Side-chain substitutions in a minibinder directed at a nuclear transport factor 2 family protein

The target is a nuclear transport factor 2 family protein from Pseudomonadota.

Target sequence: MSLSQIVRGIYEAFGRRDVGHILGRLAPDVRWEQPAQSVDAPWLASRTGRAAVGEFFASLGALDFRQFQVTAVIEGGNIVIALVDVEFVVKANGRTVVDQDEVHIWRFDDAGLVTQFRHRLDTHKHALAVA

Starting binder sequence: GESKILKIIREYLSEDLSDEEYPLLIALAFIYGENVNDEFRKIIWKPVFEIAEKFSSIDIDKEELEFLSYEEKKERYKKYLKENGIKISLNRN

Predicted structure:
Amino acid sequence: MSLSQIVRGIYEAFGRRDVGHILGRLAPDVRWEQPAQSVDAPWLASRTGRAAVGEFFASLGALDFRQFQVTAVIEGGNIVIALVDVEFVVKANGRTVVDQDEVHIWRFDDAGLVTQFRHRLDTHKHALAVA
Amino acid sequence: GESKILKIIREYLSEDLSDEEYPLLIALAFIYGENVNDEFRKIIWKPVFEIAEKFSSIDIDKEELEFLSYEEKKERYKKYLKENGIKISLNRN
Repeated sequence: MSLSQIVRGIYEAFGRRDVGHILGRLAPDVRWEQPAQSVDAPWLASRTGRAAVGEFFASLGALDFRQFQVTAVIEGGNIVIALVDVEFVVKANGRTVVDQDEVHIWRFDDAGLVTQFRHRLDTHKHALAVA
Repeated sequence: GESKILKIIREYLSEDLSDEEYPLLIALAFIYGENVNDEFRKIIWKPVFEIAEKFSSIDIDKEELEFLSYEEKKERYKKYLKENGIKISLNRN
């Protein structure tokens, strides 16, 4: 199974809300990194370790996803980069975020577990939605 | 304004990148460089060229590159990506 297939499997598990599958693909000390100077939204907080990443996925319960479309996957060495088009509604206030070309960077160890995830997104759009 | 992908490319160029991240950055620039005007293409390809120069193992004559058309440069970088084992999959509905 290629690293790209592992990442696509994670996205498929995300679509069916199978957080257990996703957490099972992560190294125990995984670094889950968001853009610098992220706003105070729980889904924009950087986290370390499987349990803390579980809290990231729990925080997505505040969002109603309307689109999550992987538009490109790039694989080289132990890294996979995905481009993703995202649309969601913040349940508490009804505001919509449309964020095209989010960049997801997945780094793997030799056992095929994710050691680092970097999430690059439009922090301004997310900040406006939670204000 | 500057697109999100271009901002990410610039951020990575200012960081201490690993050897495996350079070809992936070139792949991102390559994907982004499709369908842009000549002025914007020059902006994108200067950082990509500087990355290629840092990887002295790239068999690209820097002076020759200055005289290549966009399509000729594109074919040279496609070859570089393939030689570095970079796989790209596009899913455009």

Every structure and binding outcome described here comes from computation rather than experiment.

1. The binder with p.Lys87Gln and p.Ile88Val is predicted to be a far weaker hit than the template, the best design so far, which here is the starting sequence. In the template, both positions lie in the binder's strand: Lys87 forms a backbone hydrogen bond with target Glu75, and Ile88 rests against target Ile74. The candidate yields no reliable binding arrangement, so neither substitution can be singled out. Both are discarded.

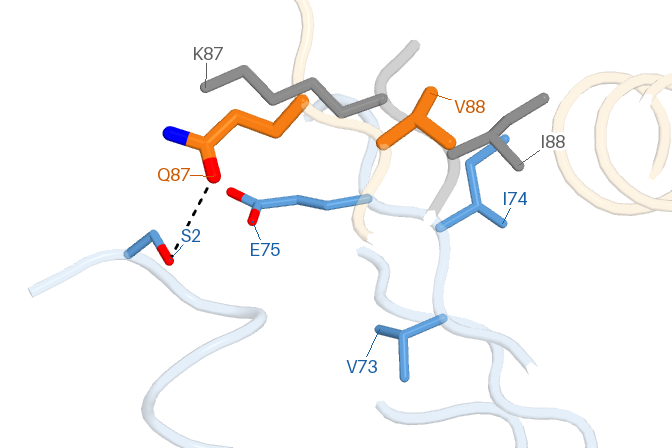
Substitutions p.Lys87Gln and p.Ile88Val near target Val73, Ile74 and Glu75, with old side chains in gray, new ones in orange and target residues in blue. Throughout, dashed lines are the polar contacts of just the one model drawn; the discussion ignores those that don't recur across predictions.

2. Next to the template, the p.Glu21Arg and p.Leu90Gln candidate is predicted to bind about equally well. In binder helix 2, Arg21 still touches target Ile79, but a salt bridge to target Arg107 gives way to a close pairing of like charges. In the strand, Gln90 only grazes target Ala72, which Leu90 contacted and binder Ile31 now reaches. These apparently unfavorable changes are tolerated, and the template is retained.

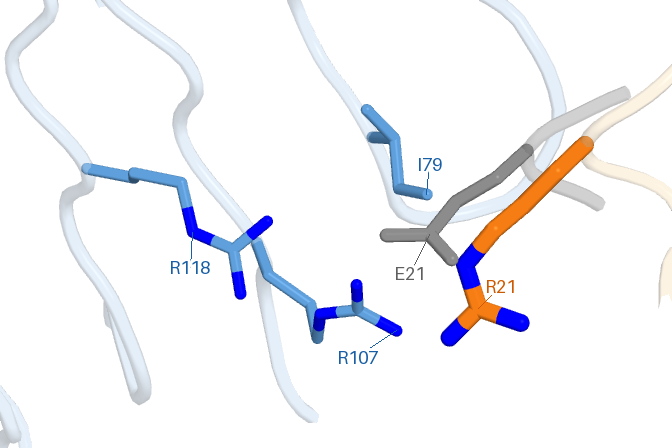
Substitution p.Glu21Arg with target Ile79, Arg107 and Arg118.

3. The computed verdict on p.Glu39Lys, p.Ser89Glu and p.Arg92Lys is greatly improved binding. In the binder's strand, Glu89 turns serine's hydrogen bond with target Arg8 into a salt bridge and keeps the backbone pairing with target Val73. Loop position 39 makes no lasting contact before or after, while Lys92 gives up arginine's contact with target Thr71. The new charge pair is the likeliest source of the gain, although it is not tested alone. All three substitutions enter the template.

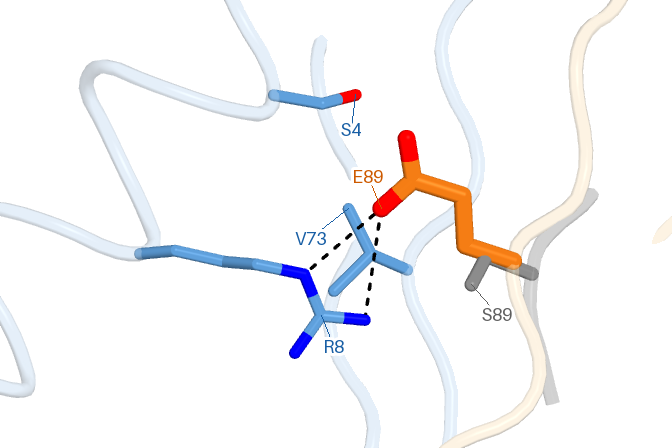
Substitution p.Ser89Glu with target Ser4, Arg8 and Val73.

4. Following p.Gly85Asn and p.Glu89Gln, the target is expected to be bound far worse than by the template. Binder loop position 85 only brushes target Glu75 and Gly76 in either form. Gln89 resembles glutamate in shape and still hydrogen-bonds to target Arg8, but cannot form a salt bridge. This suggests that the charge matters, though losing a flexible glycine may also contribute. Neither substitution is kept.

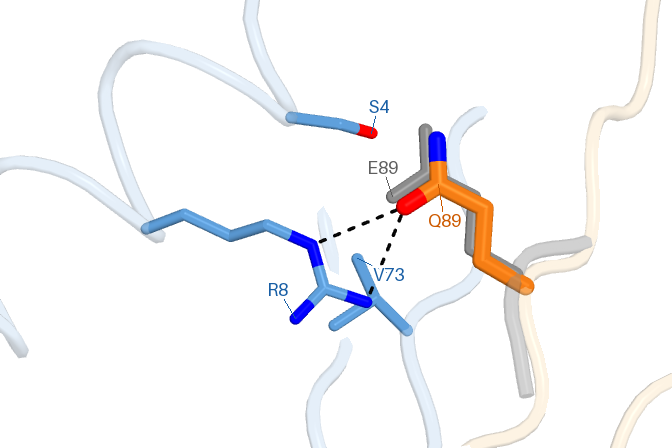
Substitution p.Glu89Gln with target Ser4, Arg8 and Val73.

5. The binder with p.Lys4Met and p.Leu25Met is a weaker predicted hit than the template. Lys4, in helix 1, forms a salt bridge with target Asp99 and a hydrogen bond to the backbone of target Gln100. Methionine lacks the amino group needed for both and simply lies against target Arg120 and Leu121. Position 25, in helix 2, hardly reaches target Ile81 either way. Lost polar anchoring plausibly explains the decline, along with a broken salt bridge between binder Glu15 and target Arg118. The template stands.

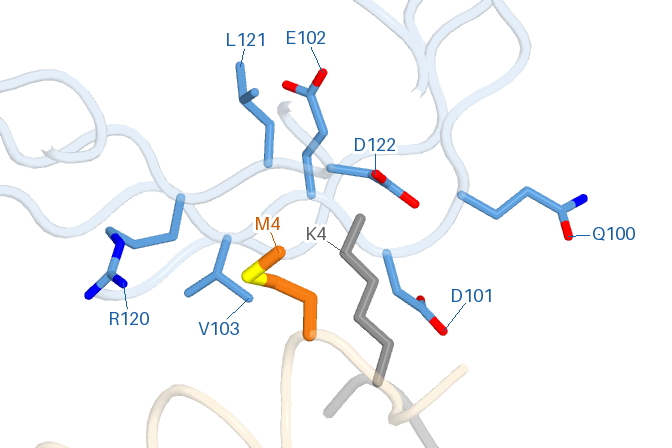
Substitution p.Lys4Met with target Gln100, Asp101, Arg120 and Leu121.

6. Compared with the template, the p.Glu11Ala, p.Glu20Leu and p.Leu90Asp candidate binds far worse in the prediction. These positions, in helix 1, helix 2 and the strand respectively, make only marginal contacts before and after. Elsewhere, binder Asp19 gains a salt bridge to target Arg107, but binder Glu15 loses its own to target Arg118, and helix 2 loses contacts with target Glu75 and Ile79. The harm may therefore be indirect and cannot be assigned to one substitution. The candidate is set aside.

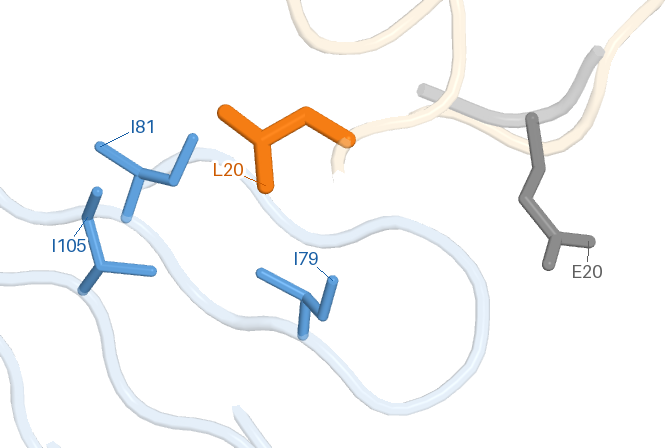
Substitution p.Glu20Leu with target Ile79, Ile81 and Ile105, the old binder superimposed on the new pose.

7. For p.Ile5Gln, p.Glu11Asp and p.Asn91Phe, the predicted verdict is reduced binding. In helix 1, Ile5 sits against target Leu83 and Asp101, whereas the polar Gln5 only skims Asp101. The shorter Asp11 loses glutamate's faint contact with target Arg120. In the strand, Phe91 extends asparagine's contact with target Thr71 across Arg8 and the stretch from Val70 to Val73. The losses in helix 1 may outweigh that added coverage, and the template is unchanged.

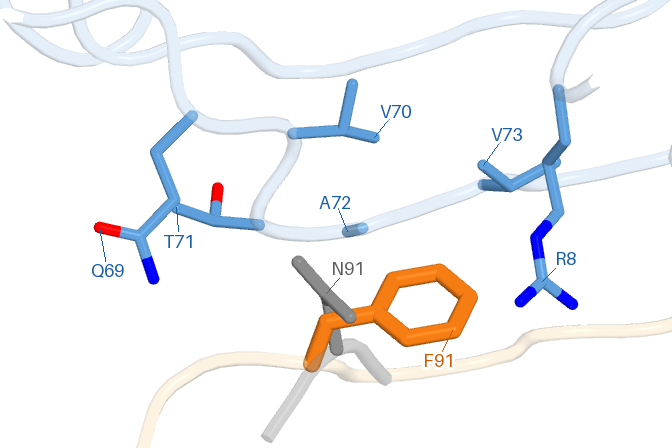
Substitution p.Asn91Phe with target Arg8 and Gln69 through Val73.

8. With p.Asn91Phe alone, the target is predicted to be bound about as well as by the template. The ring again covers target Arg8 and Val70 through Val73, and the backbone hydrogen bond to target Thr71 persists. A broader contact thus need not improve a design. The result also points to the helix 1 substitutions as the source of the previous candidate's decline. The template keeps Asn91.

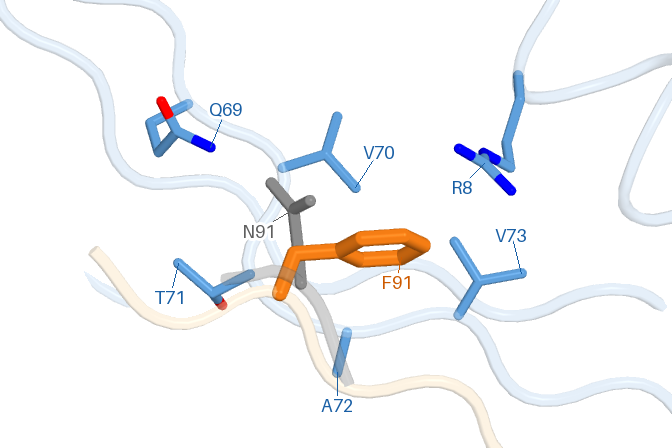
Substitution p.Asn91Phe beside target Arg8, Val70, Thr71, Ala72 and Val73.

9. The binder with p.Glu89Arg is predicted to be a much weaker hit than the template. Its strand still pairs with the backbone of target Val73, but a positive side chain now faces target Arg8 in place of the salt bridge. Helix 2 also loses contacts with target Glu75 and Ile79. Because this substitution stands alone, it is good evidence that the site favors an acid over a base. Glu89 is retained.

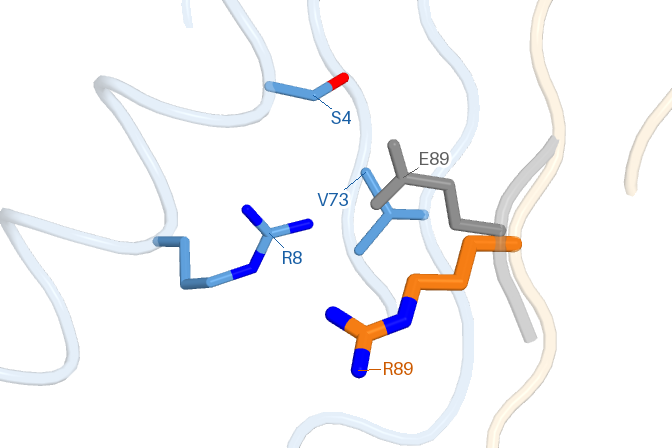
Substitution p.Glu89Arg with target Ser4, Arg8 and Val73.

10. Against the template, the p.Leu24Tyr, p.Ile86Leu and p.Asn93Val candidate is expected to bind far worse. In the template, Leu24 of helix 2 lies on target Ile74, Glu75 and Ile79. Loop residue Ile86 sits at the fringe of that patch, and the terminal Asn93 has a backbone hydrogen bond to target Gln69. The candidate cannot be placed on the target with confidence. Crowding by the larger tyrosine is one possibility, but the cause is unresolved. None of the three is kept.

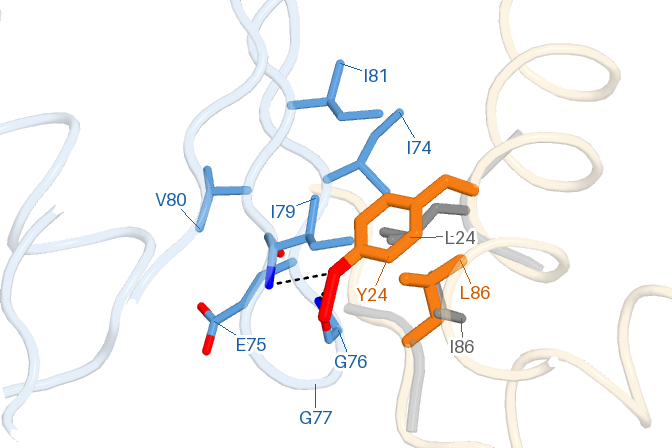
Substitutions p.Leu24Tyr and p.Ile86Leu with target Ile74, Glu75, Gly76 and Ile79.

11. The modelled verdict on p.Glu11Leu is reduced binding. Where glutamate scarcely reaches target Arg120, leucine settles against both Arg120 and Val103. However, the binder shifts, and its Lys4 exchanges the bonds to target Asp99 and Gln100 for a salt bridge with target Asp101. A local hydrophobic gain appears to come at the expense of the seating of helix 1. The template keeps Glu11.

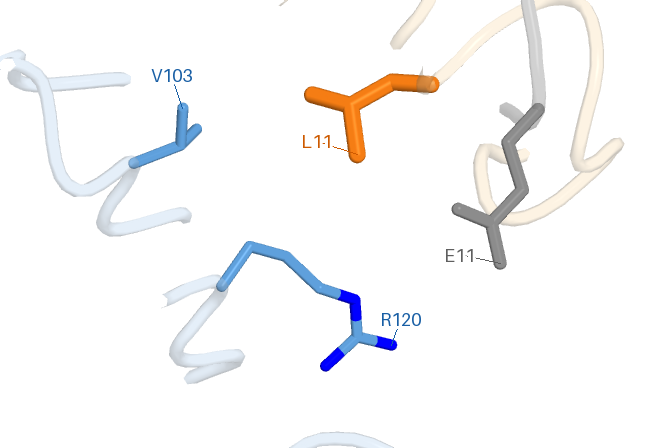
Substitution p.Glu11Leu with target Val103 and Arg120.

12. Following p.Glu15Leu, p.Glu21Pro and p.Glu89Met, the target is predicted to be held far less well than by the template. The three glutamates form salt bridges with target Arg118, Arg107 and Arg8 respectively, and all are lost. Leu15, in a loop, and Pro21, in helix 2, make no stable contact, while Met89 leans on target Ser4 and Val73. The result fits a need for acidic partners to these arginines, though proline may also disturb the helix. The candidate is dropped.

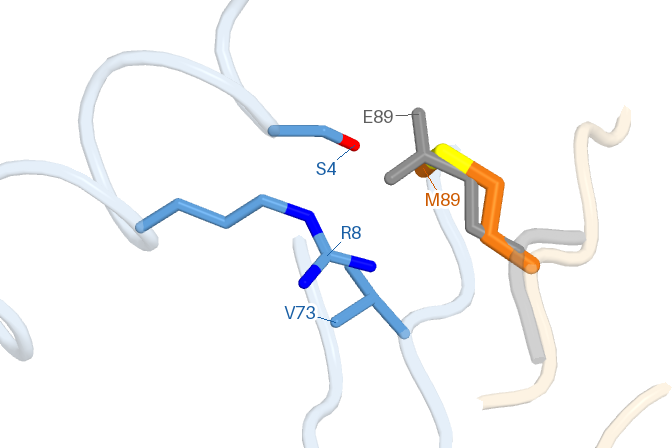
Substitution p.Glu89Met with target Ser4, Arg8 and Val73.

13. The binder with p.Tyr12Leu is a stronger predicted hit than the template. In helix 1, tyrosine contacts target Ile105 and Arg118, whereas leucine contacts Ile105 and Arg120. A smaller aliphatic group may fit better between the isoleucine and the nonpolar stem of the arginine. The gain comes even though binder Ile88 loses its contact with target Ile74. Leu12 joins the template.

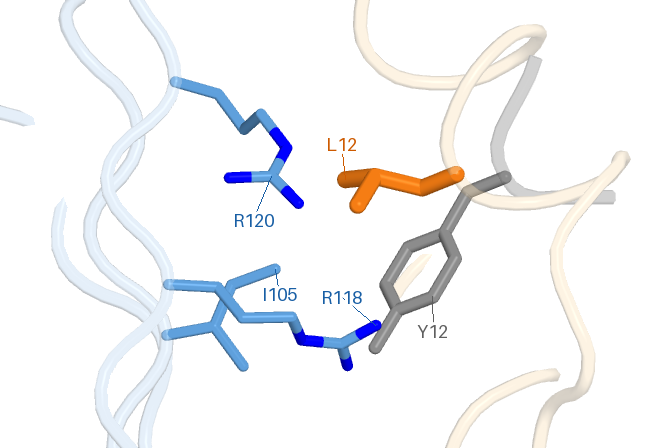
Substitution p.Tyr12Leu with target Ile105, Arg118 and Arg120.

14. Next to the template, the p.Ile86Leu and p.Lys87Tyr candidate is computed to bind far worse. In the template, Ile86 lightly touches target Ile74 through Gly76, just before Lys87 pairs with the backbone of target Glu75. No dependable arrangement emerges for the candidate. Each substituted position also figures in an earlier candidate with this problem, so the entry to the strand seems sensitive, but neither is isolated. The template stays.

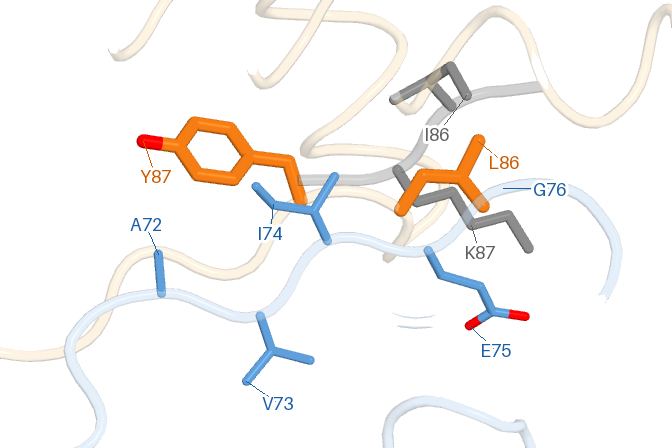
Substitutions p.Ile86Leu and p.Lys87Tyr with target Ala72 through Gly76.

15. The predicted verdict on p.Ile8Val is sharply reduced binding. This helix 1 position contacts target Val103 and Arg120 with either side chain, so the contacts alone do not explain the loss. Valine is one carbon smaller and may fill the site less completely or support the helix less well. Ile8 is retained.

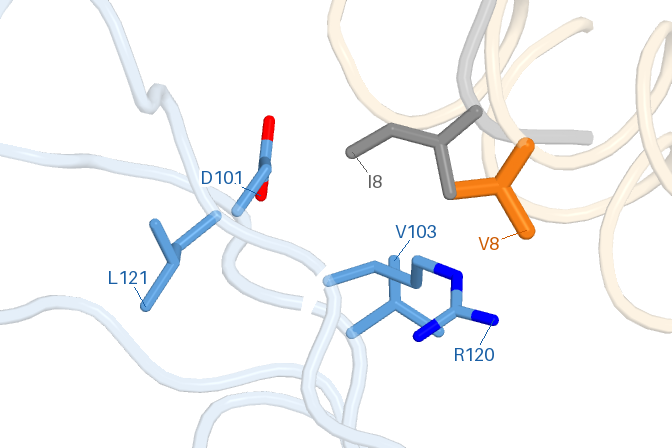
Substitution p.Ile8Val with target Asp101, Val103, Arg120 and Leu121.

16. After p.Lys4Tyr and p.Leu24Trp, the target is expected to be bound much worse than by the template. Tyrosine removes the charge through which binder Lys4 engages target Asp99. Tryptophan brings a large ring to the place where binder Leu24 fits against target Ile74 through Gly76, Ile79 and Ile81. The candidate has no trustworthy docked structure, so lost anchoring and crowding are both only inferences. Neither substitution is kept.

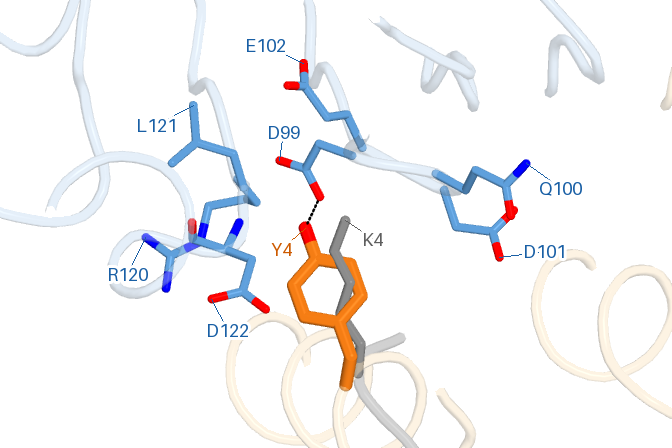
Substitution p.Lys4Tyr with target Asp99, Gln100, Leu121 and Asp122.

17. The binder with p.Ile5Leu and p.Asn91Phe is predicted to be a stronger hit than the template. Leu5 keeps isoleucine's contacts with target Leu83 and Asp101, and Phe91 again spreads over target Arg8 and Val70 through Val73. Since Phe91 alone made little difference on an earlier template, leucine's shape or greater helix propensity may be responsible, but a joint effect remains possible. Both substitutions are carried forward.

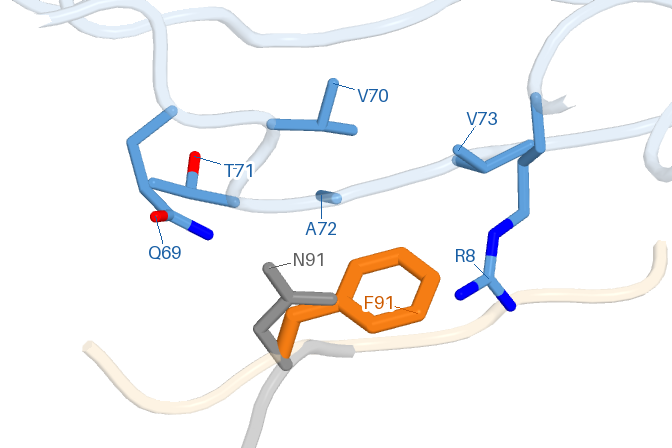
Substitution p.Asn91Phe with target Arg8 and Val70 through Val73.

18. Relative to the template, the p.Ile8Thr, p.Ala27Gln and p.Leu28Glu candidate has far poorer predicted binding. In the template, Ile8 meets target Val103 and Arg120. In helix 2, Ala27 meets target Ile74, and Leu28 meets target Ile74, Leu83 and Val103. The candidate finds no convincing placement. Polar or charged groups are probably costly to bury on this hydrophobic surface, although their separate effects are unknown. All three are discarded.

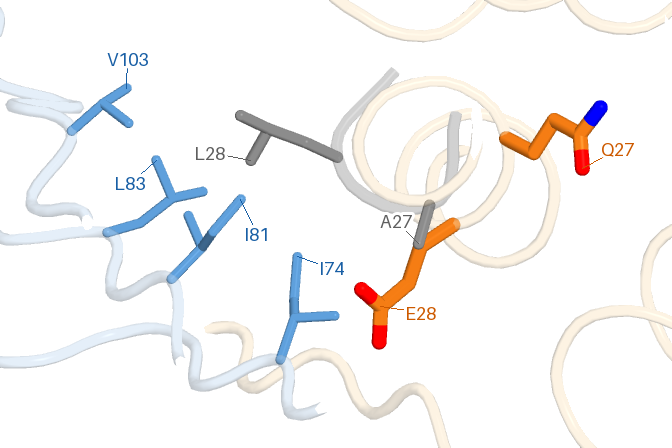
Substitutions p.Ala27Gln and p.Leu28Glu with target Ile74, Ile81, Leu83 and Val103, the candidate superimposed on the earlier design's pose.

19. The computed verdict on p.Ile31Val is essentially unchanged binding. Valine preserves this helix 2 position's contact with target Ile74, and binder Leu28 gains one with target Ile81. The shortening that is costly at position 8 is tolerated here, perhaps because neighboring side chains can compensate. The template keeps Ile31.

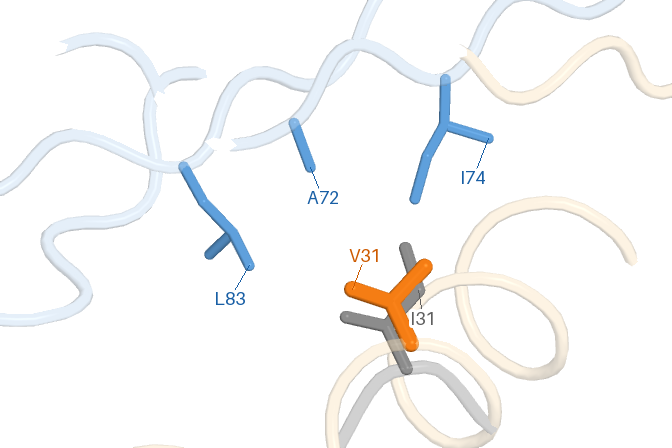
Substitution p.Ile31Val with target Ala72, Ile74 and Leu83.

The best design overall is candidate 17, which carries p.Ile5Leu, p.Tyr12Leu, p.Glu39Lys, p.Ser89Glu, p.Asn91Phe and p.Arg92Lys. It is predicted to bind far better than the starting design, with a confidently modelled interface.

Final binder sequence: GESKLLKIIRELLSEDLSDEEYPLLIALAFIYGENVNDKFRKIIWKPVFEIAEKFSSIDIDKEELEFLSYEEKKERYKKYLKENGIKIELFKN

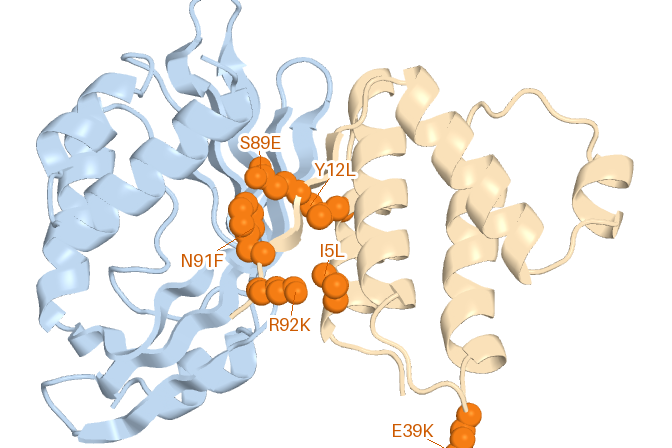
The final complex, with the target in pale blue, the binder in pale orange and side chains that differ from the start as orange spheres.

The predictions favor a binder that pairs a strand with the target's Thr71, Val73 and Glu75 backbone and covers the adjoining hydrophobic surface with aliphatic side chains. Binder Leu5, Ile8 and Leu12 meet target Leu83, Val103 and Ile105 respectively, while Leu24, Ala27, Leu28 and Ile31 gather around target Ile74. Size matters locally: position 8 favors isoleucine over valine, position 12 favors leucine over tyrosine, and position 31 accepts isoleucine or valine. Phenylalanine suits position 91 but shows no benefit alone.

Around this core, the predictions favor complementary charges, above all binder Glu89 opposite target Arg8, with Lys4 opposite target Asp99. Binder Glu15, Glu20 and Glu21 face target Arg107, Arg118 and Arg120, although Glu21 appears replaceable. The predictions argue against a positive charge at position 89 and leucine at position 11. Less certainly, because the substitutions come in groups, they also disfavor uncharged residues at 4 and 89, polar residues in the hydrophobic core, aromatic rings at 24, and changes at 86 to 88.